# Reading a nanobody interface, swap by swap

The starting design is a 125-residue nanobody that sits along an exposed strand of its target, with the CDR2 and CDR3 loops reaching onto nearby helices. The target is a bacterial YbaK/aminoacyl-tRNA synthetase-associated domain-containing protein, possibly just one domain of it.

Target sequence: MVAMLEVVTMKEIDAIFAVTDALGIHREKLVIPLGPATPGRVRRLPSGKLEITVDAARPIEEWVRELPGLITAAGGG

Starting nanobody: QVQLVESGGGVVQTGDSLMLSCTVSGHTSSIILLGWFRQTPRKQREFVAAINRSDGFEIYGNSVKGRFTVSRDNAKNMVYLRMNSLKPEDTAVYFCAVAVSLSDYFYLPESWDYWGQGTQVTVSS

A model of the two together, with the target as the first chain:
């Protein structure tokens, strides 16, 4: 049984970077809360940076496959 | 060795903004993370925010969500914490810290190698 994620670690951050690097998004544009959520989400902050809140209930390997779509929805506006 | 000196603390009112600064000196080329913790009496140090020195990604603790911004100036060896919409619950001694290695558990105080002396922030209701 996979326990829910309580706090973001480098495992999740590195998985996010694999996606955001491939999309050409500079890491300085990213804000990552330590607290995950259900569901995970992406939103654009007033600063123009992307806040990426990791999903608490899903393995990071599965959730990051949705990340490009979440980023598009947040930045596509 | 690395030395850290915080400044910018003080007494402010609920809803105010305040910016803390930290001067980092010594062997600064080895620094990976720069960050901020805070501590109230009878509680352990709480992670507030961190920024990666080289690539600039930012990490925030849950209690400061959307209100605080961490930043750095590598040329001046400075790290900053801008605190907006301050609340009485933000009253604490704020510590600047640096880590020279990257731990999976970077939000824990024991993962940080060098610490400042702390600066008091007091938020009046």
């Amino acid at each position: 049984m996979v326990a829910m994620l309580e706090v973001v670690t480098m495992k999740e951050i590195d998985a996010i970077f694999a996606v955001t690097d491939a999309l050409g998004i500079h890491r300085e544009k990213l804000v990552i809360p330590l607290g995950p959520a259900t569901p995970g989400r992406v939103r654009r902050l007033p600063s123009g940076k992307l806040e990426i809140t990791v999903d608490a209930a899903r393995p990071i390997e599965e959730w990051v496959r949705e990340l490009p779509g979440l980023i598009t929805a947040a930045g596509g506006g | 060795q690395v030395q850290l000196v915080e400044s910018g603390g003080g007494v402010v009112q609920t809803g105010d903004s305040l910016m803390l600064s930290c001067t980092v000196s010594g062997h600064t080329s080895s620094i990976i993370l720069l960050g901020w913790f805070r501590q109230t009496p009878r509680k352990q140090r709480e992670f507030v925010a961190a920024i990666n020195r080289s690539d600039g990604f930012e990490i925030y603790g849950n209690s400061v969500k959307g209100r605080f911004t961490v930043s750095r100036d590598n040329a001046k060896n400075m790290v900053y914490l801008r605190m907006n919409s301050l609340k009485p619950e933000d009253t604490a001694v704020y510590f600047c810290a640096v880590a020279v290695s990257l731990s999976d558990y970077f939000y824990l105080p024991e993962s940080w190698d060098y610490w400042g002396q702390g600066t008091q922030v007091t938020v009046s209701s």

Numbering runs sequentially along each chain, with no antibody scheme. All structures and binding changes here come from computer prediction, not lab measurement.

The nanobody's E58 and Y60 form backbone hydrogen bonds along the target strand at L30, I32 and L34, and E58 also makes a salt bridge to the target's K49. In CDR2, D55 and F57 meet a helical surface around the target's F17 and R27. CDR3 covers the target's V7, T9, M10, I13 and L34. Each mutant is built on the running best and compared with it, beginning with this design.

## The loops on the target's helices

The first mutant swaps D to K at position 55, where the aspartate forms a salt bridge with the target's R27 and a backbone hydrogen bond with its E28. It is predicted to bind more weakly. No reliable pose emerges, and the likely trouble is a positive charge facing arginine where a negative one used to be.

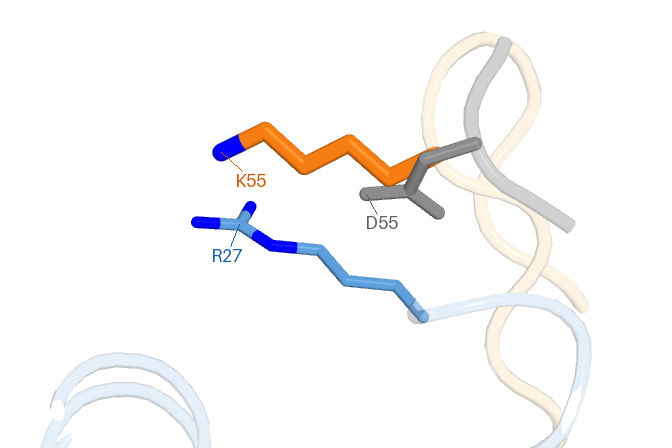
D to K at position 55 beside the target's R27, with the old side chain gray, the new one orange and target residues blue. The close-ups each come from a single predicted structure, whose polar contacts are dashed; some don't hold up in repeat predictions, and the text doesn't count them.

In CDR3, L to H at position 102 replaces a leucine resting on the target's M10. Predicted binding is about unchanged, so the starting design stays. The histidine makes no consistent target contact, which suggests the leucine's contact contributes little here.

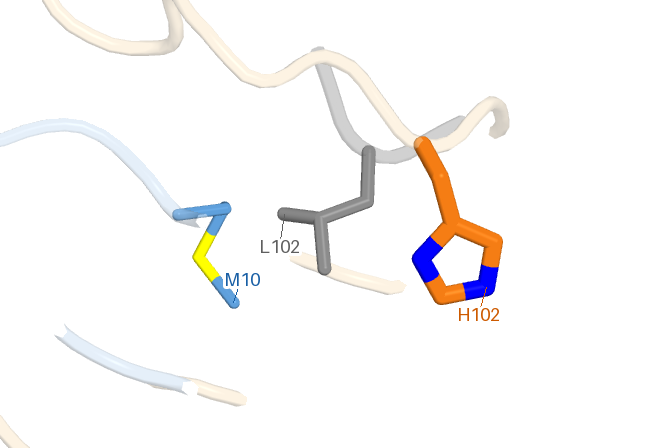
L to H at position 102, with the target's M10.

F to E at position 57 changes a ring that lies against the target's I13, F17 and R27. This mutant is predicted to bind far worse, and its placement is uncertain. Glutamate could in principle pair with R27, but it is probably a poor cover for the greasy I13 and F17.

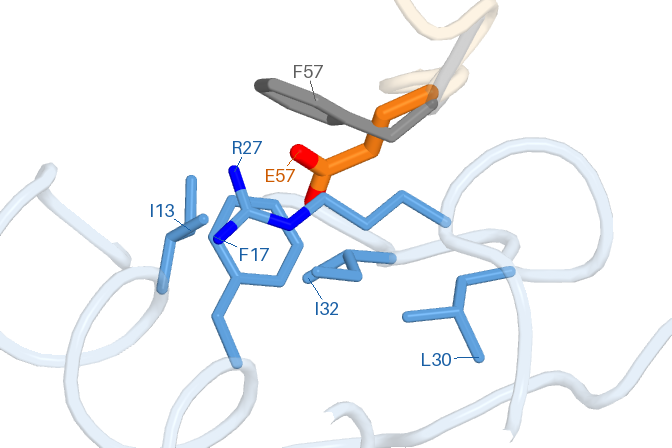
F to E at position 57, overlaid on the earlier pose with the target's I13, F17 and R27.

Next come D to N at position 104 and Y to I at position 107. The aspartate only grazes the target's T9, M10 and K11, while the tyrosine leans on its V7 and L34. Much weaker binding is predicted, with no dependable pose. The lost charge, the lost ring or both could be responsible.

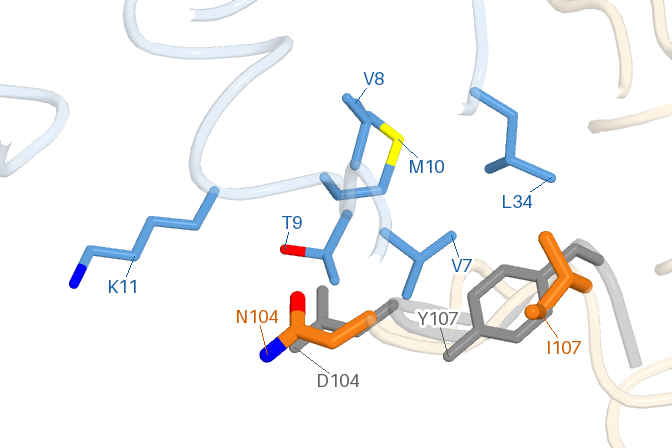
D to N at position 104 and Y to I at position 107, with the target's V7, T9, M10, K11 and L34.

The swap F to Q at position 106 alters a residue nestled among the target's T9, M10, I13 and L34. The mutant is predicted to bind far more weakly and finds no clear pose. A polar amide likely fits badly among these mostly hydrophobic neighbors.

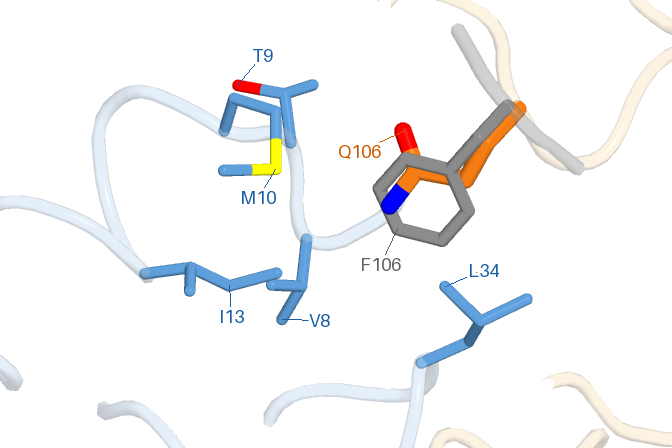
F to Q at position 106, overlaid on the earlier pose with the target's T9, M10, I13 and L34.

## The patch around the target's F17

F to E at position 57 returns, now with S to G at position 103. The ring covers the target's I13, F17 and R27, and the serine just brushes its M10. The pair is predicted to bind far worse, without a reliable pose. The glutamate did that alone, so little can be learned about the glycine.

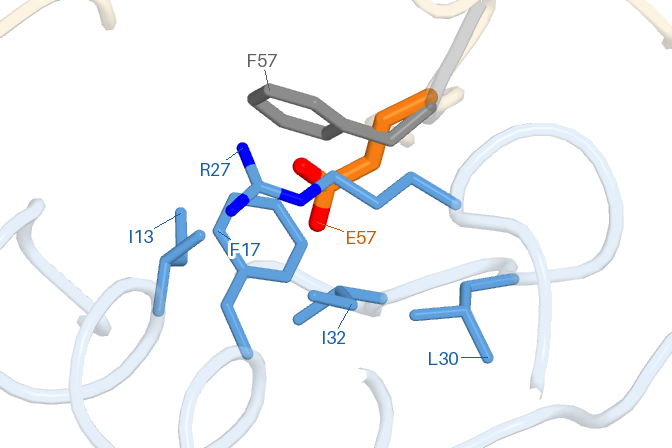
F to E at position 57, overlaid on the earlier pose near the target's I13, F17 and R27.

Another mutant combines F to I at position 57, on the same patch, with D to P at position 104, at the fringe of the target's T9 to K11. Predicted binding is much weaker and the pose is unresolved. Isoleucine may cover too little surface, or proline may distort CDR3.

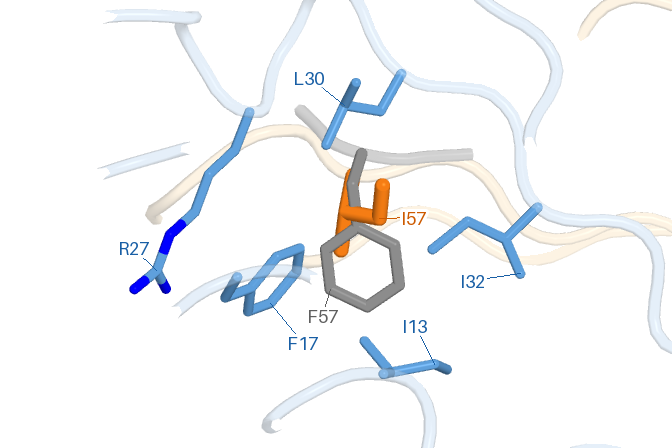
F to I at position 57, with the target's I13, F17 and R27.

F to V at position 57 comes with L to P at position 102, changing the residues on the target's F17 patch and M10 respectively. This too is predicted to bind far worse, with no settled placement. A smaller side chain and a proline again arrive together, so neither can be singled out.

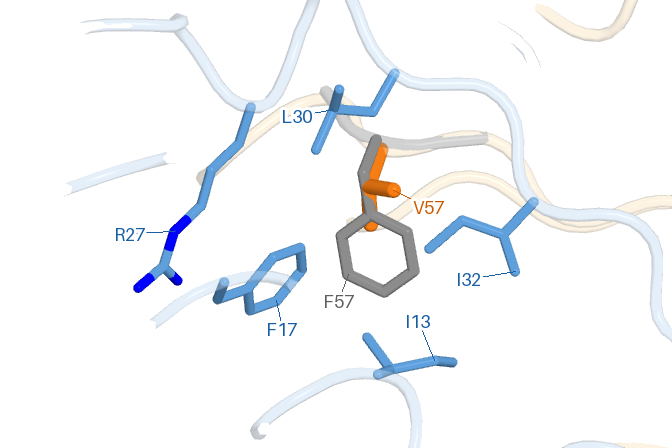
F to V at position 57, with the target's I13, F17 and R27.

On its own, F to D at position 57 puts a short acid in place of the ring on the target's I13, F17 and R27. The prediction is for far weaker binding, with no trustworthy pose. As with glutamate, the nearby arginine apparently cannot make up for lost hydrophobic packing.

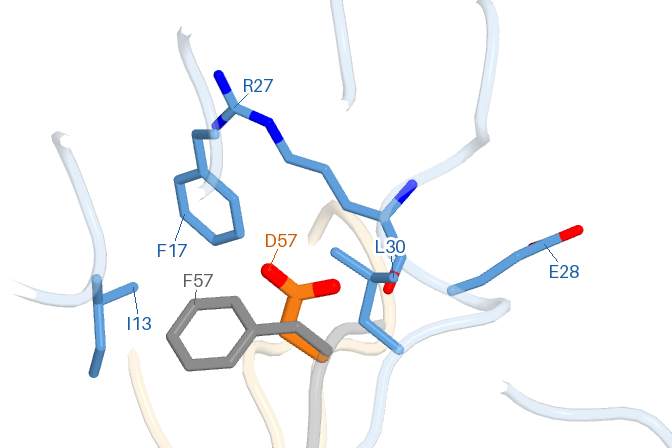
F to D at position 57, overlaid on the earlier pose with the target's I13, F17 and R27.

## CDR3 beside the target's M10

F to L at position 106 revisits the ring among the target's T9, M10, I13 and L34. The mutant is predicted to bind more tightly and becomes the running best. Leucine keeps only the M10 contact, and the nanobody's Y107 loses its packing on the target's L34, so the contacts do not explain the gain. Given the glutamine result, the site may want hydrophobic character without needing a ring.

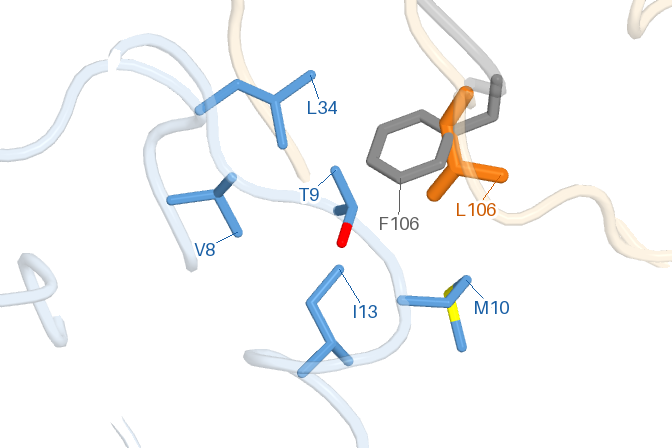
F to L at position 106, with the target's T9, M10, I13 and L34.

## CDR2 facing the target's R27

With L106 carried forward, N to R at position 52 changes a residue that has no consistent target contact. It is predicted to bind far worse, and no firm pose is found. A long, positive side chain may crowd the interface or repel the target's R27.

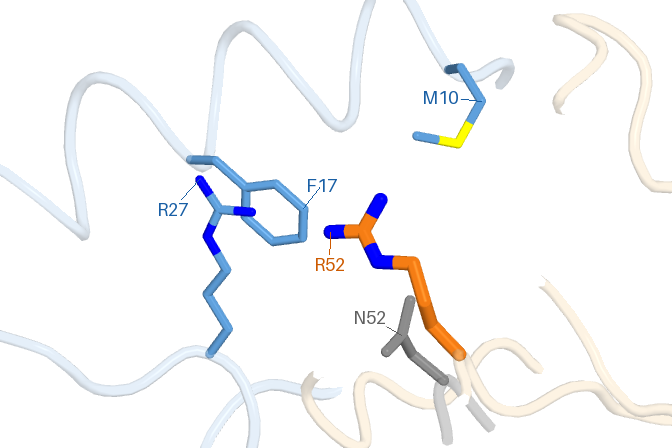
N to R at position 52, with the target's M10, F17 and R27.

D to N at position 55 turns the salt-bridge partner of the target's R27 into an amide of similar shape. Much weaker binding is predicted. Asparagine still lies against R27 and keeps the backbone bond to the target's E28, which points to the missing charge as the cause.

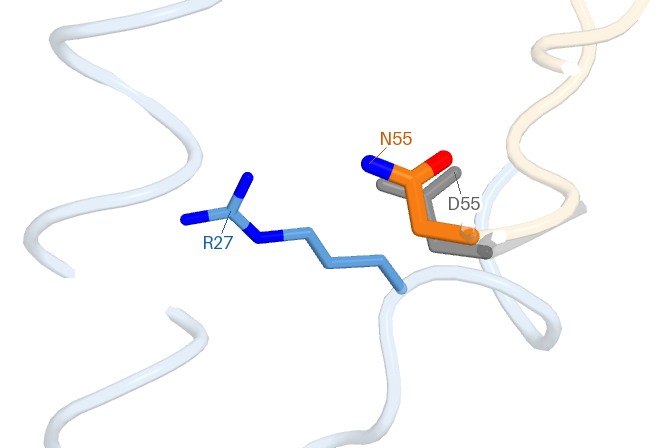
D to N at position 55, with the target's R27.

D to S at position 55 puts a small hydroxyl side chain in place of that same salt-bridging aspartate. This mutant is predicted to bind worse. Serine touches the target's R27 but loses both the salt bridge and the E28 bond. Lost charge fits all the swaps here, though the contacts do not say why asparagine costs the most.

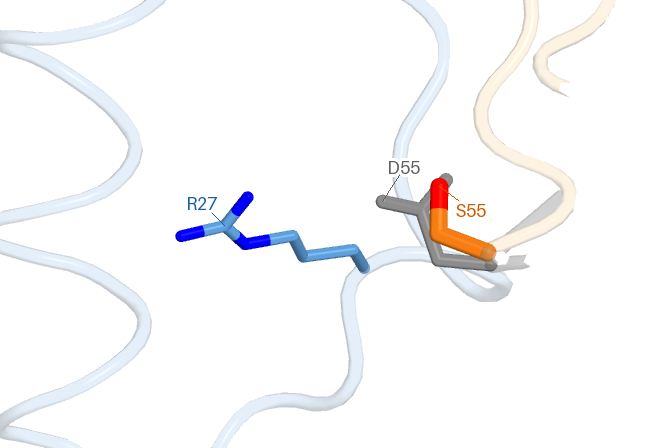
D to S at position 55, with the target's R27.

## Around the target's T9 and M10

Y to R at position 105 and L to V at position 106 change residues lying on the target's T9 and M10 respectively. Together they are predicted to bind better, and both enter the running best. Valine keeps the M10 contact, while arginine hardly reaches T9. The nanobody's unchanged D104 now hydrogen bonds to the target's T9 and to the backbone of M10 and K11. The loop may have shifted to let this acid cap the start of a helix, though neither swap can take the credit alone.

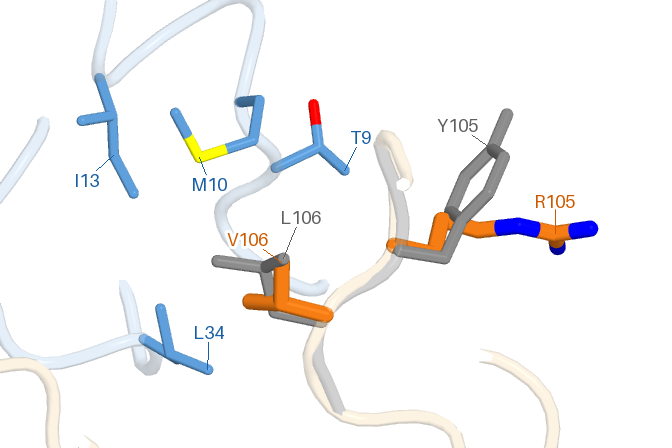
Y to R at position 105 and L to V at position 106, with the target's T9, M10, I13 and L34.

L to I at position 102 moves the branch point of a side chain resting on the target's M10. The mutant is predicted to bind more weakly. The M10 contact survives and so offers no explanation, but branching next to the backbone may suit this loop poorly.

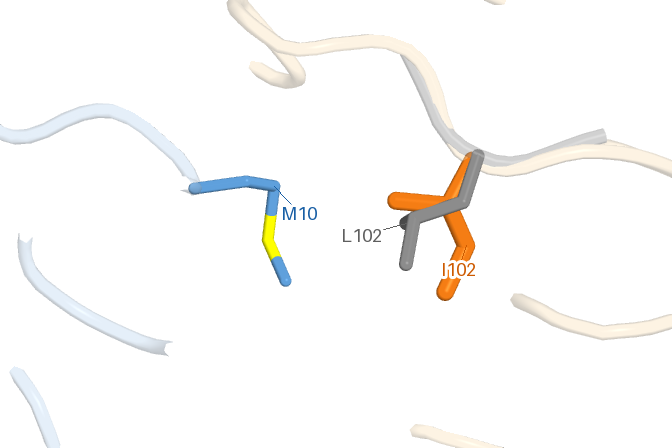
L to I at position 102, with the target's M10.

## Across both loops

G to Y at position 56 adds a ring where glycine skims the target's R27 and E28. Far worse binding is predicted, with no convincing pose. The CDR2 turn may lack room, or may need a backbone shape that glycine adopts easily.

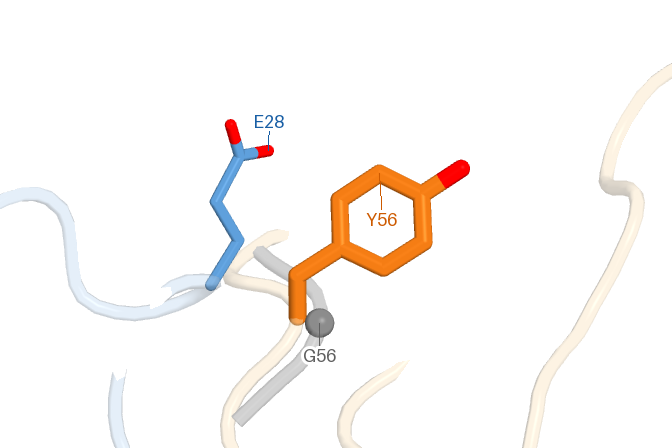
G to Y at position 56, with the target's E28.

D to N at position 55 is now paired with Y to A at position 107. The old residues pair with the target's R27 and lean on its V7 and L34 respectively. The mutant is predicted to bind far more weakly. Asparagine touches R27 without the salt bridge or E28 bond, alanine only grazes L34, and the nanobody's D104 loses its side-chain hydrogen bonds. Asparagine alone was already costly, so alanine's share is unclear.

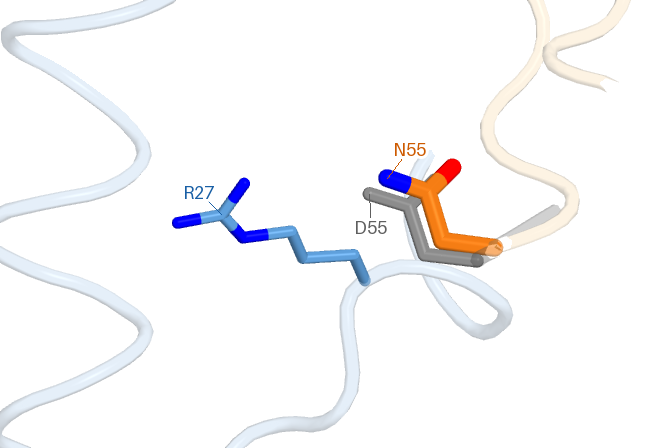
D to N at position 55, with the target's R27.

D to G at position 104 removes the side chain that hydrogen bonds to the target's T9, M10 and K11. This is predicted to bind much worse. Only a backbone-to-backbone bond with M10 remains, supporting the idea that the aspartate anchors CDR3, although glycine may also loosen the loop.

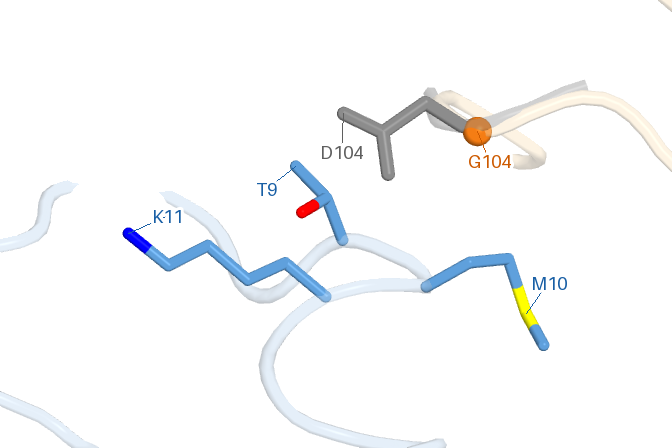
D to G at position 104, with the target's T9, M10 and K11.

F to W at position 57 enlarges the ring on the target's I13, F17 and R27. The mutant is predicted to bind more tightly and becomes the running best. Tryptophan keeps F17 and R27 and trades I13 for M10. Its broader face probably spans the hydrophobic surface between the two helices more fully.

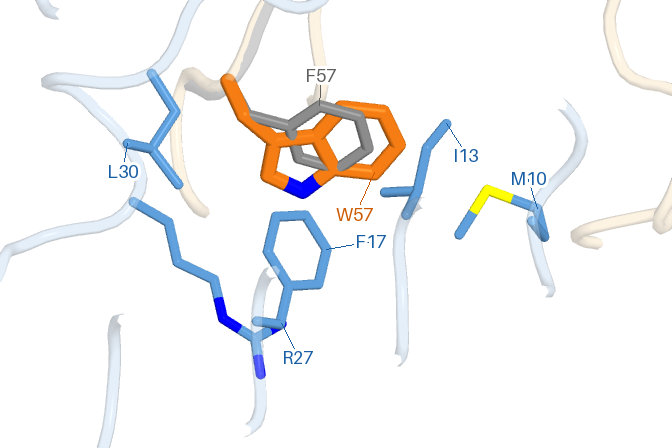
F to W at position 57, with the target's M10, I13, F17 and R27.

## What this target wants

The best design overall carries W57, R105 and V106. It is predicted to bind far better than the start, with a confidently modelled interface.

Final nanobody: QVQLVESGGGVVQTGDSLMLSCTVSGHTSSIILLGWFRQTPRKQREFVAAINRSDGWEIYGNSVKGRFTVSRDNAKNMVYLRMNSLKPEDTAVYFCAVAVSLSDRVYLPESWDYWGQGTQVTVSS

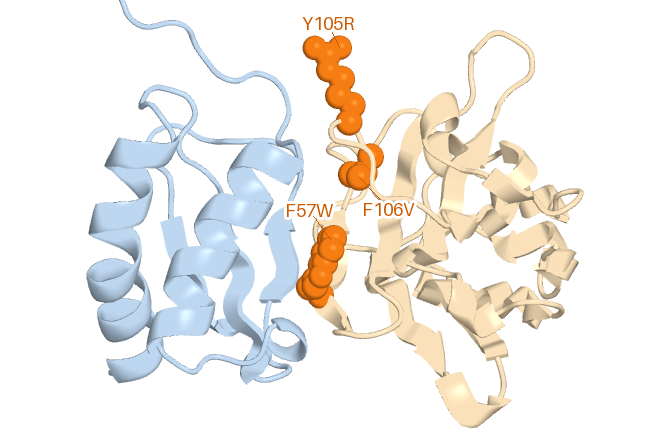
The final complex, with the target pale blue, the nanobody pale orange and side chains that differ from the start as orange spheres.

The predictions favor a large aromatic at nanobody position 57, over the target's M10, F17 and R27, with an aspartate on either side: D55 to pair with the target's R27, and D104 to hydrogen bond at its T9 to K11. At position 106 they favor a modest aliphatic side chain against the target's M10, either leucine or, alongside R105, valine.

The nanobody's E58 and Y60 hold the target strand, while F47, I59 and Y107 cover the target's L34. None of these was swapped alone, so the case for keeping them rests mainly on their modelled contacts.

The predictions argue against acids at nanobody position 57, losing the aspartate at 55 or 104, glutamine at 106, isoleucine at 102, and bulky additions such as arginine at 52 or tyrosine at 56.